Side-chain replacements in a minibinder against a DinB superfamily protein

The target is a DinB superfamily protein from Bacillaceae.

Target sequence: MSDILFKQFEQVRSWTIEVIKSIPEDIVHITPRGFSNNILWQIGHILSSTEYFLFELPEKNNHLPDNYVELFGTGTSPEQWKQRVPTVAQLITDLERQSDHIKQMSNNQMNQTIAKPKHGFQTVEDCASFSVLHEALHIGKIEEMKRILTCLE

Starting binder sequence: MTKEEQIYETLKEAGFKKAASHFKNDEKIRENFLDLAKHFDPDTSAEATALLFLLYLLIKGEEVQ

Predicted complex (target, then binder):
Amino acid sequence: MSDILFKQFEQVRSWTIEVIKSIPEDIVHITPRGFSNNILWQIGHILSSTEYFLFELPEKNNHLPDNYVELFGTGTSPEQWKQRVPTVAQLITDLERQSDHIKQMSNNQMNQTIAKPKHGFQTVEDCASFSVLHEALHIGKIEEMKRILTCLE
Amino acid sequence: MTKEEQIYETLKEAGFKKAASHFKNDEKIRENFLDLAKHFDPDTSAEATALLFLLYLLIKGEEVQ
């Protein structure tokens, strides 16, 4: 189980980075009609939420800059941004570093009880399994935002 | 209809009777999941949320049919 999960993380993150690199940078701040946020927020949210599920809940750790939770965390939106936001290039670097931290995890760590029991999760594997699904959902939203913002013109 | 009611109806209409019952009748499971669902963006549909609830139950080892 855990070996398959590591492969899924690797594939999903590769997909995330490939999609992000395909997006014109001049559209990442545009909120498409009918959406509550933009592509830049979606990228940061993948990063912030993956950190939450894989490092915060399991071991009370956070490798990301302190302000990313305020920019991209639960309940935030681009309309609330009052500080300088990272560039897409910086977020790609952060995603690659996060992927390197995930690759350092072992199968034994995946079976461990999480340090912060929340959401009814018990093991690191529970959190990681949900995190893969969460990232895939947000990649799909990014692809639809890109399609809407580029396909008609 | 509320989004919670839409989630319940989606599960029921798709034939996932145990999952629908968990969502309607198990306050702890529902509240844990809805707190988790705050990590989705607000544009996530009731249908997508119902699918994620189904997958959440499977991760926890609960019956869904």

All structures and binding outcomes described here are computed predictions, with no affinity measurements behind them.

1. If the binder is edited by changing histidine 39 to phenylalanine, it is predicted to bind the target more strongly. In helix 3, His39 lies against the target's Tyr52 and Phe53 and hydrogen-bonds to Thr74. Phe39 trades that bond for nonpolar contact, reaches the target's Ser49, and adds His138 to its backbone's hydrogen-bond partners, His45 and His134. A hydrophobic ring probably suits these aromatic surroundings better. This mutant becomes the parent sequence.

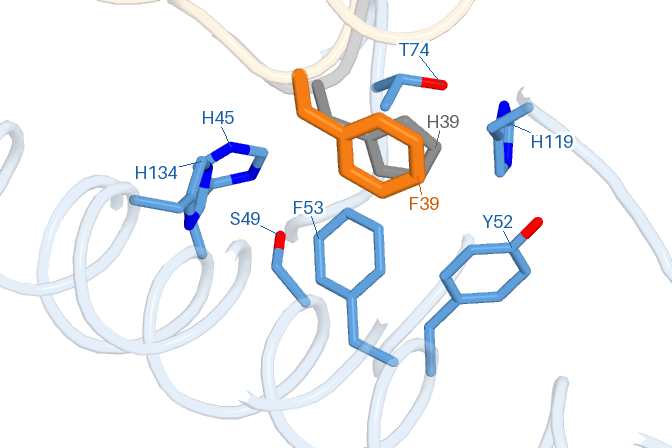
Histidine 39 to phenylalanine, with the old side chain gray, the new one orange, and target residues including Tyr52, Phe53 and Thr74 blue. Each close-up shows one of several predicted models, with close polar atoms joined by dashes; the discussion ignores those that don't recur across predictions.

2. Next to the parent sequence, the mutant with aspartate 43 to histidine and leucine 55 to tyrosine is predicted to bind worse. At loop position 43, histidine keeps a hydrogen bond to the target's Ser36 but loses the one aspartate makes to that residue's backbone. In helix 4, Tyr55 meets the target's Leu133 just as leucine does. Disturbed loop bonding is a plausible cause, although either replacement could be responsible.

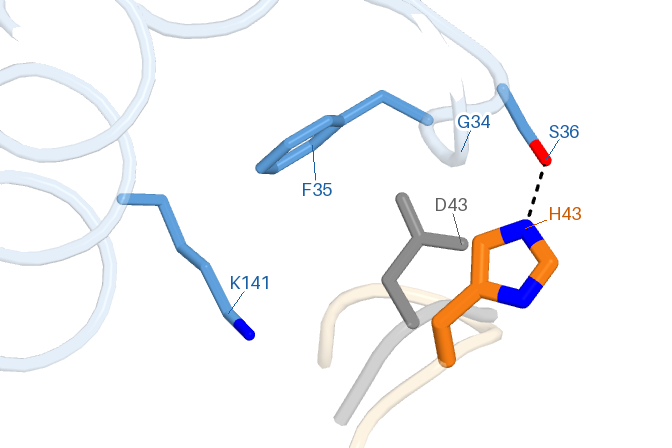
Aspartate 43 to histidine, beside target Phe35, Ser36 and Lys141.

3. With phenylalanine 39 to histidine and lysine 60 to isoleucine, mutant and parent sequence bind about the same in the prediction. His39 returns to its original contacts. In helix 4, Ile60 exchanges lysine's hydrogen bond to the backbone of target Gly120 for contact with the Phe121 ring. Since histidine is the less favored residue in mutant 1, Ile60 may be making up the difference. The parent sequence is retained.

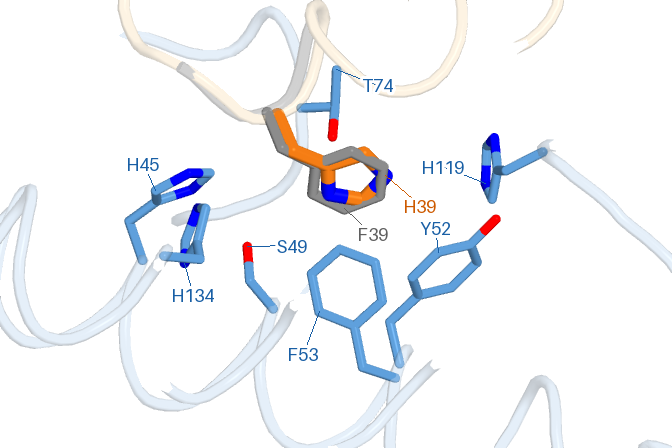
Phenylalanine 39 to histidine, among target His45, Tyr52, Phe53 and Thr74.

4. If phenylalanine 39 to aspartate, leucine 55 to methionine and isoleucine 59 to tyrosine are applied together, predicted binding falls sharply. The mutant cannot be placed reliably on the target, so its contacts are unknown. It puts a charge where Phe39 meets aromatic rings and alters helix 4 residues facing the target's Leu133 and Phe130, but these effects cannot be separated.

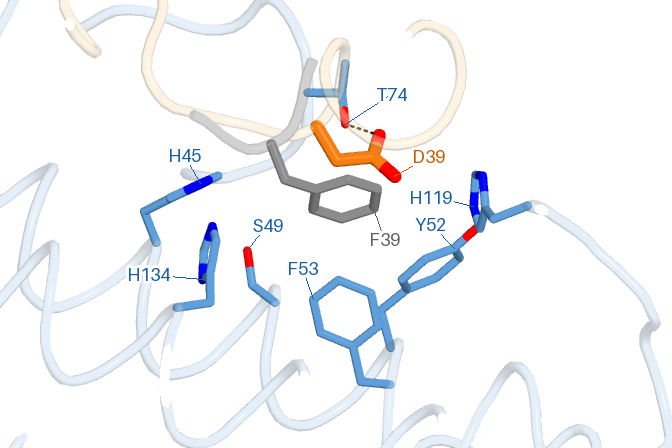
Phenylalanine 39 to aspartate, with target Ser49, Tyr52 and Phe53.

5. If lysine 38 to tyrosine and aspartate 43 to tryptophan are engineered into the binder, the target is expected to find it a much looser partner. Tyr38, in helix 3, rests on the target's Thr74, which lysine only grazes. Trp43 lies against the target's Phe35 and Lys141 but gives up the hydrogen bonds to Ser36. Added bulk appears to be a poor substitute for those polar contacts, though Tyr38 may share the cost.

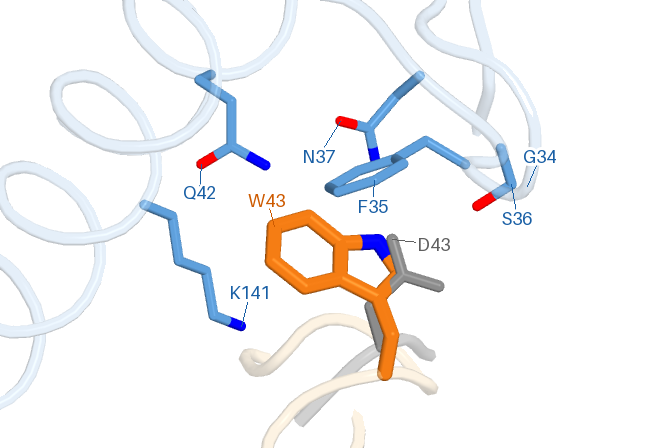
Aspartate 43 to tryptophan, near target Phe35, Ser36 and Lys141.

6. Changing tyrosine 56 to leucine is predicted to make the binder hold the target far less strongly. From helix 4, Tyr56 hydrogen-bonds to the backbone of target His119 and lies against His119 and Phe121. Leucine is shorter, has no hydroxyl, and only brushes the target's Phe130. The binder's Phe39, Phe40 and Ile59 also lose contacts, suggesting that the tyrosine helps seat the wider interface.

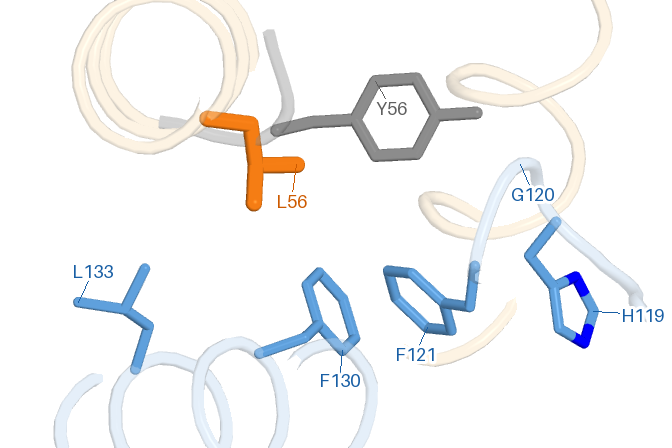
Tyrosine 56 to leucine, with target His119, Phe121 and Phe130.

7. Compared with the parent sequence, the aspartate 43 to alanine mutant binds worse in the model. Alanine cannot reproduce the hydrogen bonds to the target's Ser36 and makes only faint contact with Gly34 and Lys141. The binder's nearby Asp41 also loses its salt bridge to target Lys141. Because this replacement stands alone and adds no bulk, it suggests that the carboxylate at position 43 is useful in itself.

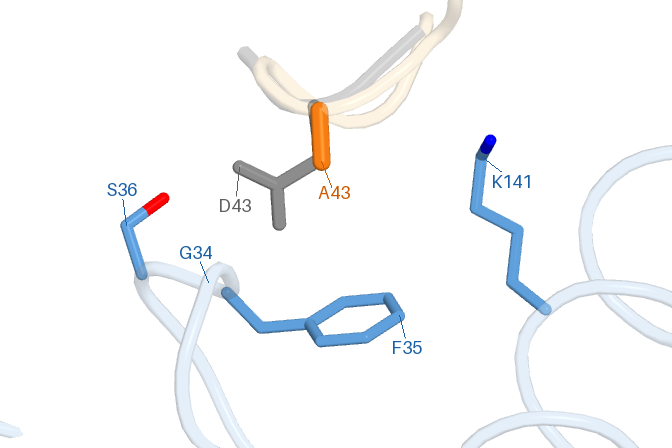
Aspartate 43 to alanine, beside target Gly34, Ser36 and Lys141.

8. Set against the parent sequence, the mutant with asparagine 32 to lysine and aspartate 35 to tyrosine has far weaker predicted binding. Both helix 3 positions still touch the target's His119, but Tyr35 lacks aspartate's hydrogen bond to it, and the binder's Phe40 parts from target Leu137. These modest changes do not fully explain so large a drop.

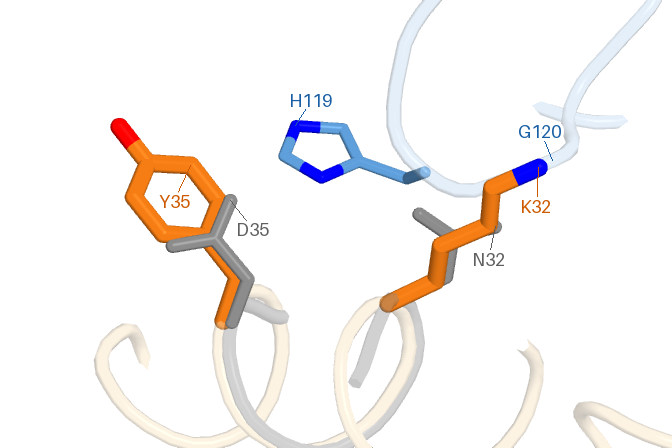
Asparagine 32 to lysine and aspartate 35 to tyrosine, next to target His119 and Gly120.

9. When leucine 52 to isoleucine and lysine 60 to isoleucine are applied, predicted binding goes up. In helix 4, Leu52 only skims the target's Leu133 and Leu137, whereas Ile52 settles against Phe130 and Leu137. Ile60 again swaps the hydrogen bond to target Gly120 for contact with Phe121. In the binder's loop, Asp43 gains a salt bridge to target Lys141, while Phe40 and Asp41 shed some contacts. A closer hydrophobic fit along helix 4 is the likely benefit, and both replacements enter the parent sequence.

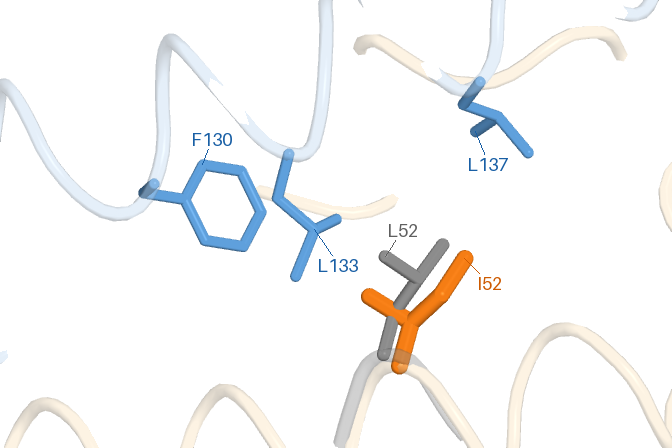
Leucine 52 to isoleucine, facing target Phe130, Leu133 and Leu137.

10. With leucine 36 to asparagine built in, the binder is expected to be a far looser partner for the target. Leu36 projects from helix 3 into a cluster of target rings: Phe53, His119, Phe121 and Phe130. Asn36 gains a hydrogen bond to the His119 backbone but loses Phe53. That bond probably cannot repay the cost of taking a polar amide out of water and into a largely hydrophobic site.

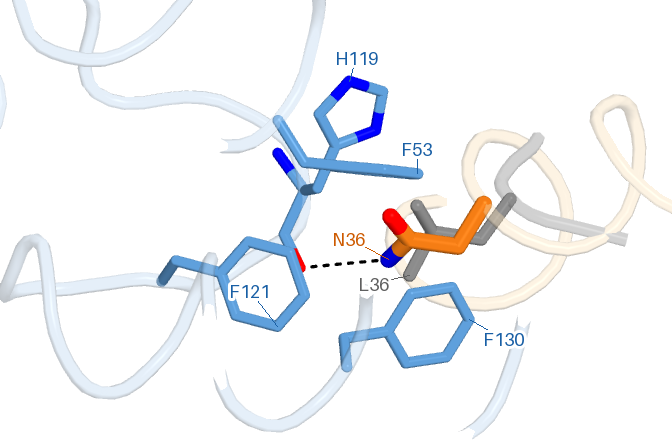
Leucine 36 to asparagine, among target Phe53, His119, Phe121 and Phe130.

11. If the binder is edited by changing leucine 36 to glutamine, it is predicted to bind much less strongly. No dependable arrangement of the complex emerges, so Gln36 cannot be assigned contacts. Glutamine reaches farther than asparagine and fares poorly too, which points to polarity, more than insufficient length, as the difficulty.

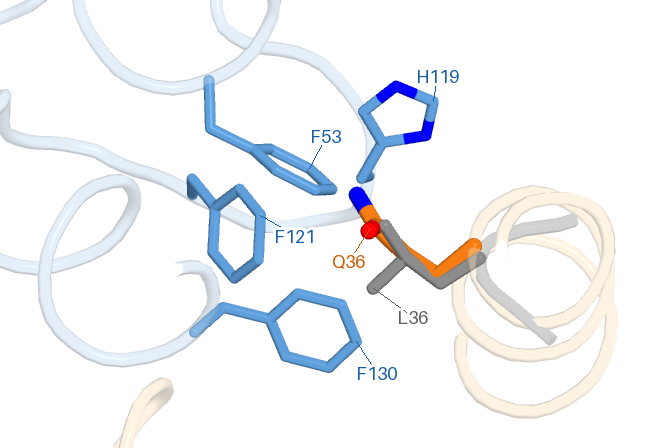
Leucine 36 to glutamine, with target Phe53, His119, Phe121 and Phe130.

12. Next to the parent sequence, the mutant with aspartate 26 to asparagine, lysine 38 to glutamate and threonine 49 to isoleucine is computed to bind better. Position 26, in a loop, and position 49, in helix 4, make no lasting target contact before or after, and Glu38 grazes the target's Thr74 as lysine does. The binder's Phe40 regains contact with target His134, but the contacts otherwise leave the gain unexplained. All three replacements are carried forward in the parent sequence.

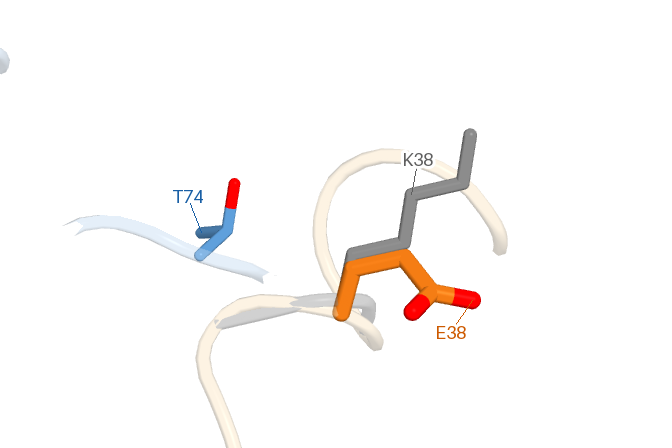
Lysine 38 to glutamate, near target Thr74.

13. Between the leucine 36 to arginine mutant and the parent sequence, the mutant is by far the weaker predicted binder. Its position on the target is too uncertain to yield contacts. A long, charged side chain is presumably hard to bury among the rings that surround leucine, consistent with the results for both amides.

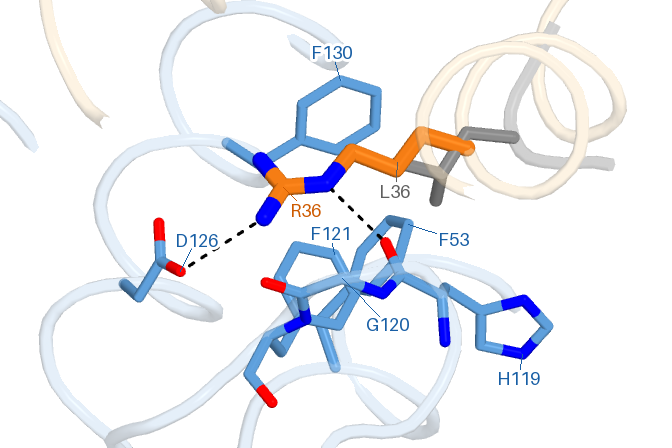
Leucine 36 to arginine, with target Phe53, Phe121, Asp126 and Phe130.

14. If asparagine 32 to glycine, aspartate 35 to glutamate and aspartate 43 to methionine are applied, modelled binding goes down steeply. Gly32 all but loses the target's His119, while Glu35 hydrogen-bonds to it where aspartate now makes only slight contact. Met43 forfeits the salt bridge to target Lys141 and merely brushes Gly34. The lost carboxylate is a reasonable suspect given mutant 7, and glycine may also destabilize helix 3.

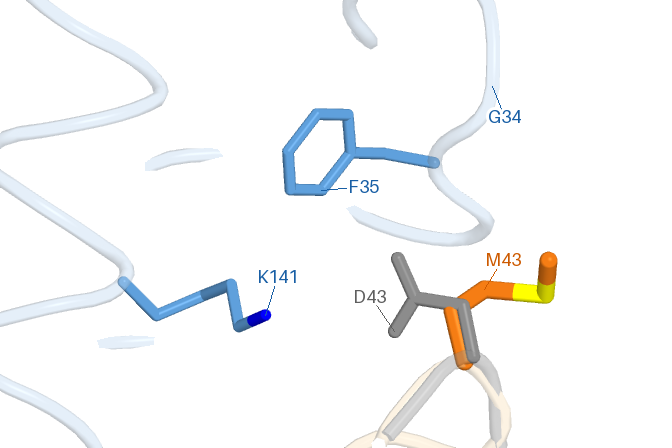
Aspartate 43 to methionine, beside target Gly34, Phe35 and Lys141.

15. If isoleucine 59 to tyrosine is engineered into the binder, the target is predicted to find it a much looser partner. Ile59 fits against the target's Phe121, Asp126, Ser129 and Phe130, of which tyrosine keeps only Ser129 and Phe130. The binder's Ile52 also leaves target Leu137, and the Asp43 salt bridge disappears. The large ring seems to fit poorly here, which may also contribute to the result for mutant 4.

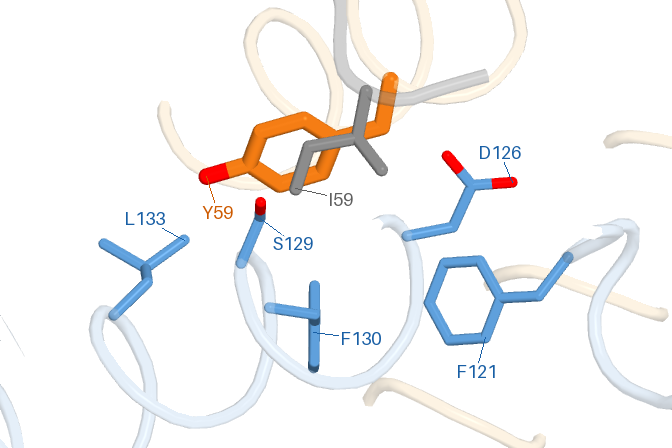
Isoleucine 59 to tyrosine, among target Phe121, Asp126, Ser129 and Phe130.

16. Edited with leucine 36 to threonine, glutamate 38 to tryptophan and proline 42 to tyrosine, the binder is expected to bind far less strongly. Thr36 retains the target's His119 and Phe130 but misses Phe53 and Phe121. Trp38 leans on target Thr74, while Tyr42, in the loop, loses proline's contact with target Ser36. A small polar residue at position 36 fits the earlier pattern, although its effect is not isolated here.

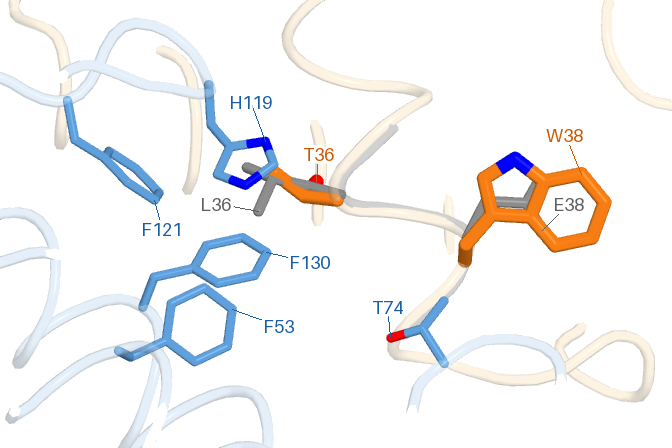
Leucine 36 to threonine and glutamate 38 to tryptophan, with target Phe53, Thr74, Phe121 and Phe130.

17. Relative to the parent sequence, the mutant with isoleucine 52 to alanine, isoleucine 59 to leucine and isoleucine 60 to leucine is predicted to bind worse. Ala52 falls short of the target's Phe130 and Leu137, Leu59 keeps only Ser129, and Leu60 loses Phe121. All three side chains remain nonpolar, so size and branching appear to matter along helix 4 as well as hydrophobicity.

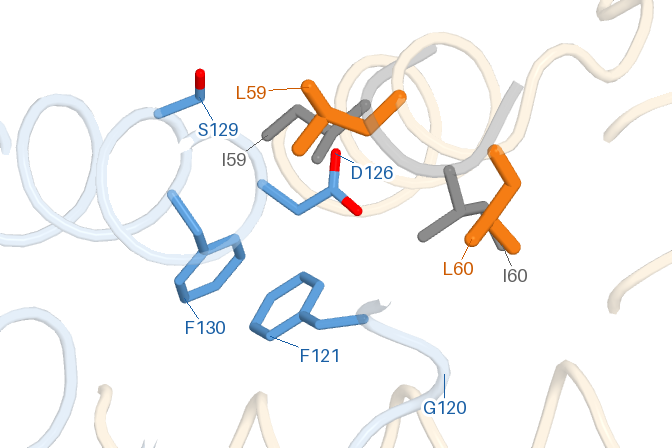
Isoleucine 59 to leucine and isoleucine 60 to leucine, near target Phe121, Ser129 and Phe130.

18. With aspartate 35 to tryptophan, glutamate 38 to aspartate and tyrosine 56 to lysine, the mutant binds far more weakly than the parent sequence in the prediction. Trp35 spreads over the target's Tyr52, Phe53 and His119, and position 38 stays marginal. Lys56 loses the backbone hydrogen bond to target His119 and scarcely reaches Phe121, while the binder's Leu36 and Phe39 both lose contacts. Mutant 6 makes the missing tyrosine a likely cause, though Trp35 could also crowd its neighbors.

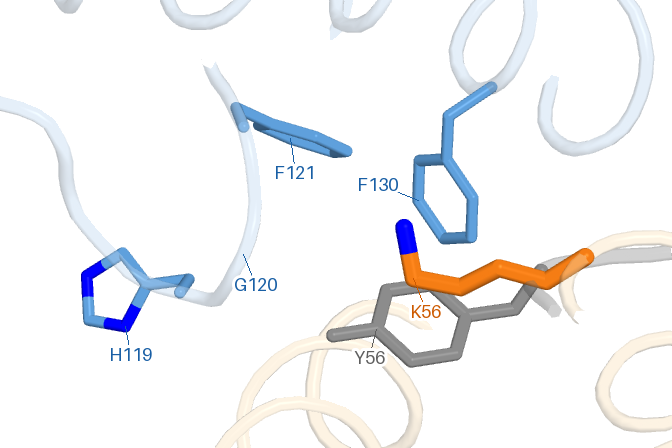
Tyrosine 56 to lysine, beside target His119, Gly120 and Phe121.

19. If phenylalanine 40 to glutamine and aspartate 43 to glutamine are applied, predicted binding drops greatly. From the loop, Phe40 covers the target's Phe130, His134 and Leu137, whereas Gln40 holds no persistent contact. Gln43 touches target Phe35 but cannot form the salt bridge to Lys141, and the binder's Phe39 loses part of its footing. Removing a hydrophobic anchor and a charge together probably unsettles this region.

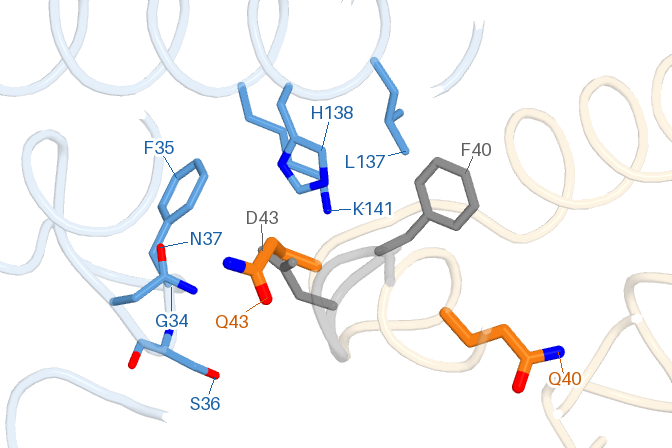
Aspartate 43 to glutamine and phenylalanine 40 to glutamine, with target Phe35, Leu137 and Lys141.

The best design overall is mutant 12, which is predicted to bind far better than the starting binder. It carries Asn26, Glu38, Phe39, Ile49, Ile52 and Ile60, and its interface is modelled with confidence.

Final binder sequence: MTKEEQIYETLKEAGFKKAASHFKNNEKIRENFLDLAEFFDPDTSAEAIALIFLLYLLIIGEEVQ

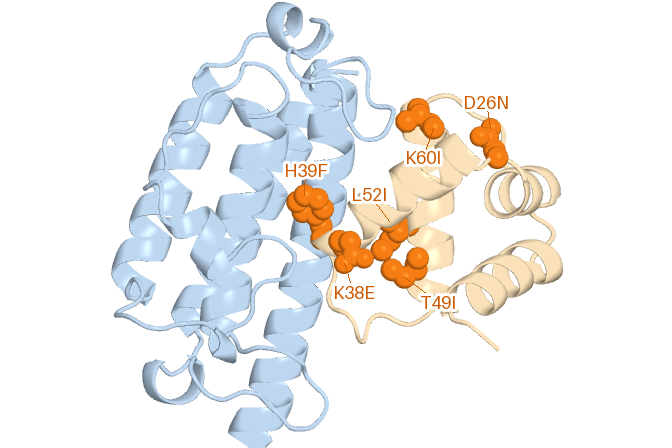
The final complex, with the target pale blue, the binder pale orange, and side chains that differ from the start as orange spheres.

The predictions favor a binder that covers the target's aromatic and aliphatic surface with closely fitting hydrophobic side chains. On helix 3, this means leucine at position 36, among the target's Phe53, His119, Phe121 and Phe130, and phenylalanine at 39, against its Tyr52 and Phe53. On helix 4, Tyr56 supplies both a ring for target Phe121 and a hydrogen bond to the His119 backbone. Isoleucine is favored at 59 and, on evidence from combined replacements, at 52 and 60, while Leu55 covers target Leu133.

In the loop, the predictions favor retaining Phe40 over target Phe130, His134 and Leu137, although it is never replaced alone. They also favor aspartate at 43, which can engage the target's Ser36 or Lys141. The binder's Asp41 hydrogen-bonds to target Asn37 and Gln42 but remains untested.

The changes to avoid, by these predictions, are polar or charged residues at 36, loss of the tyrosine at 56, a bulky ring at 59, and removal of the carboxylate at 43. Large aromatic residues at 35 or 38 add contacts but appear only in mutants with weaker predicted binding, so extra contact is not enough to recommend a replacement.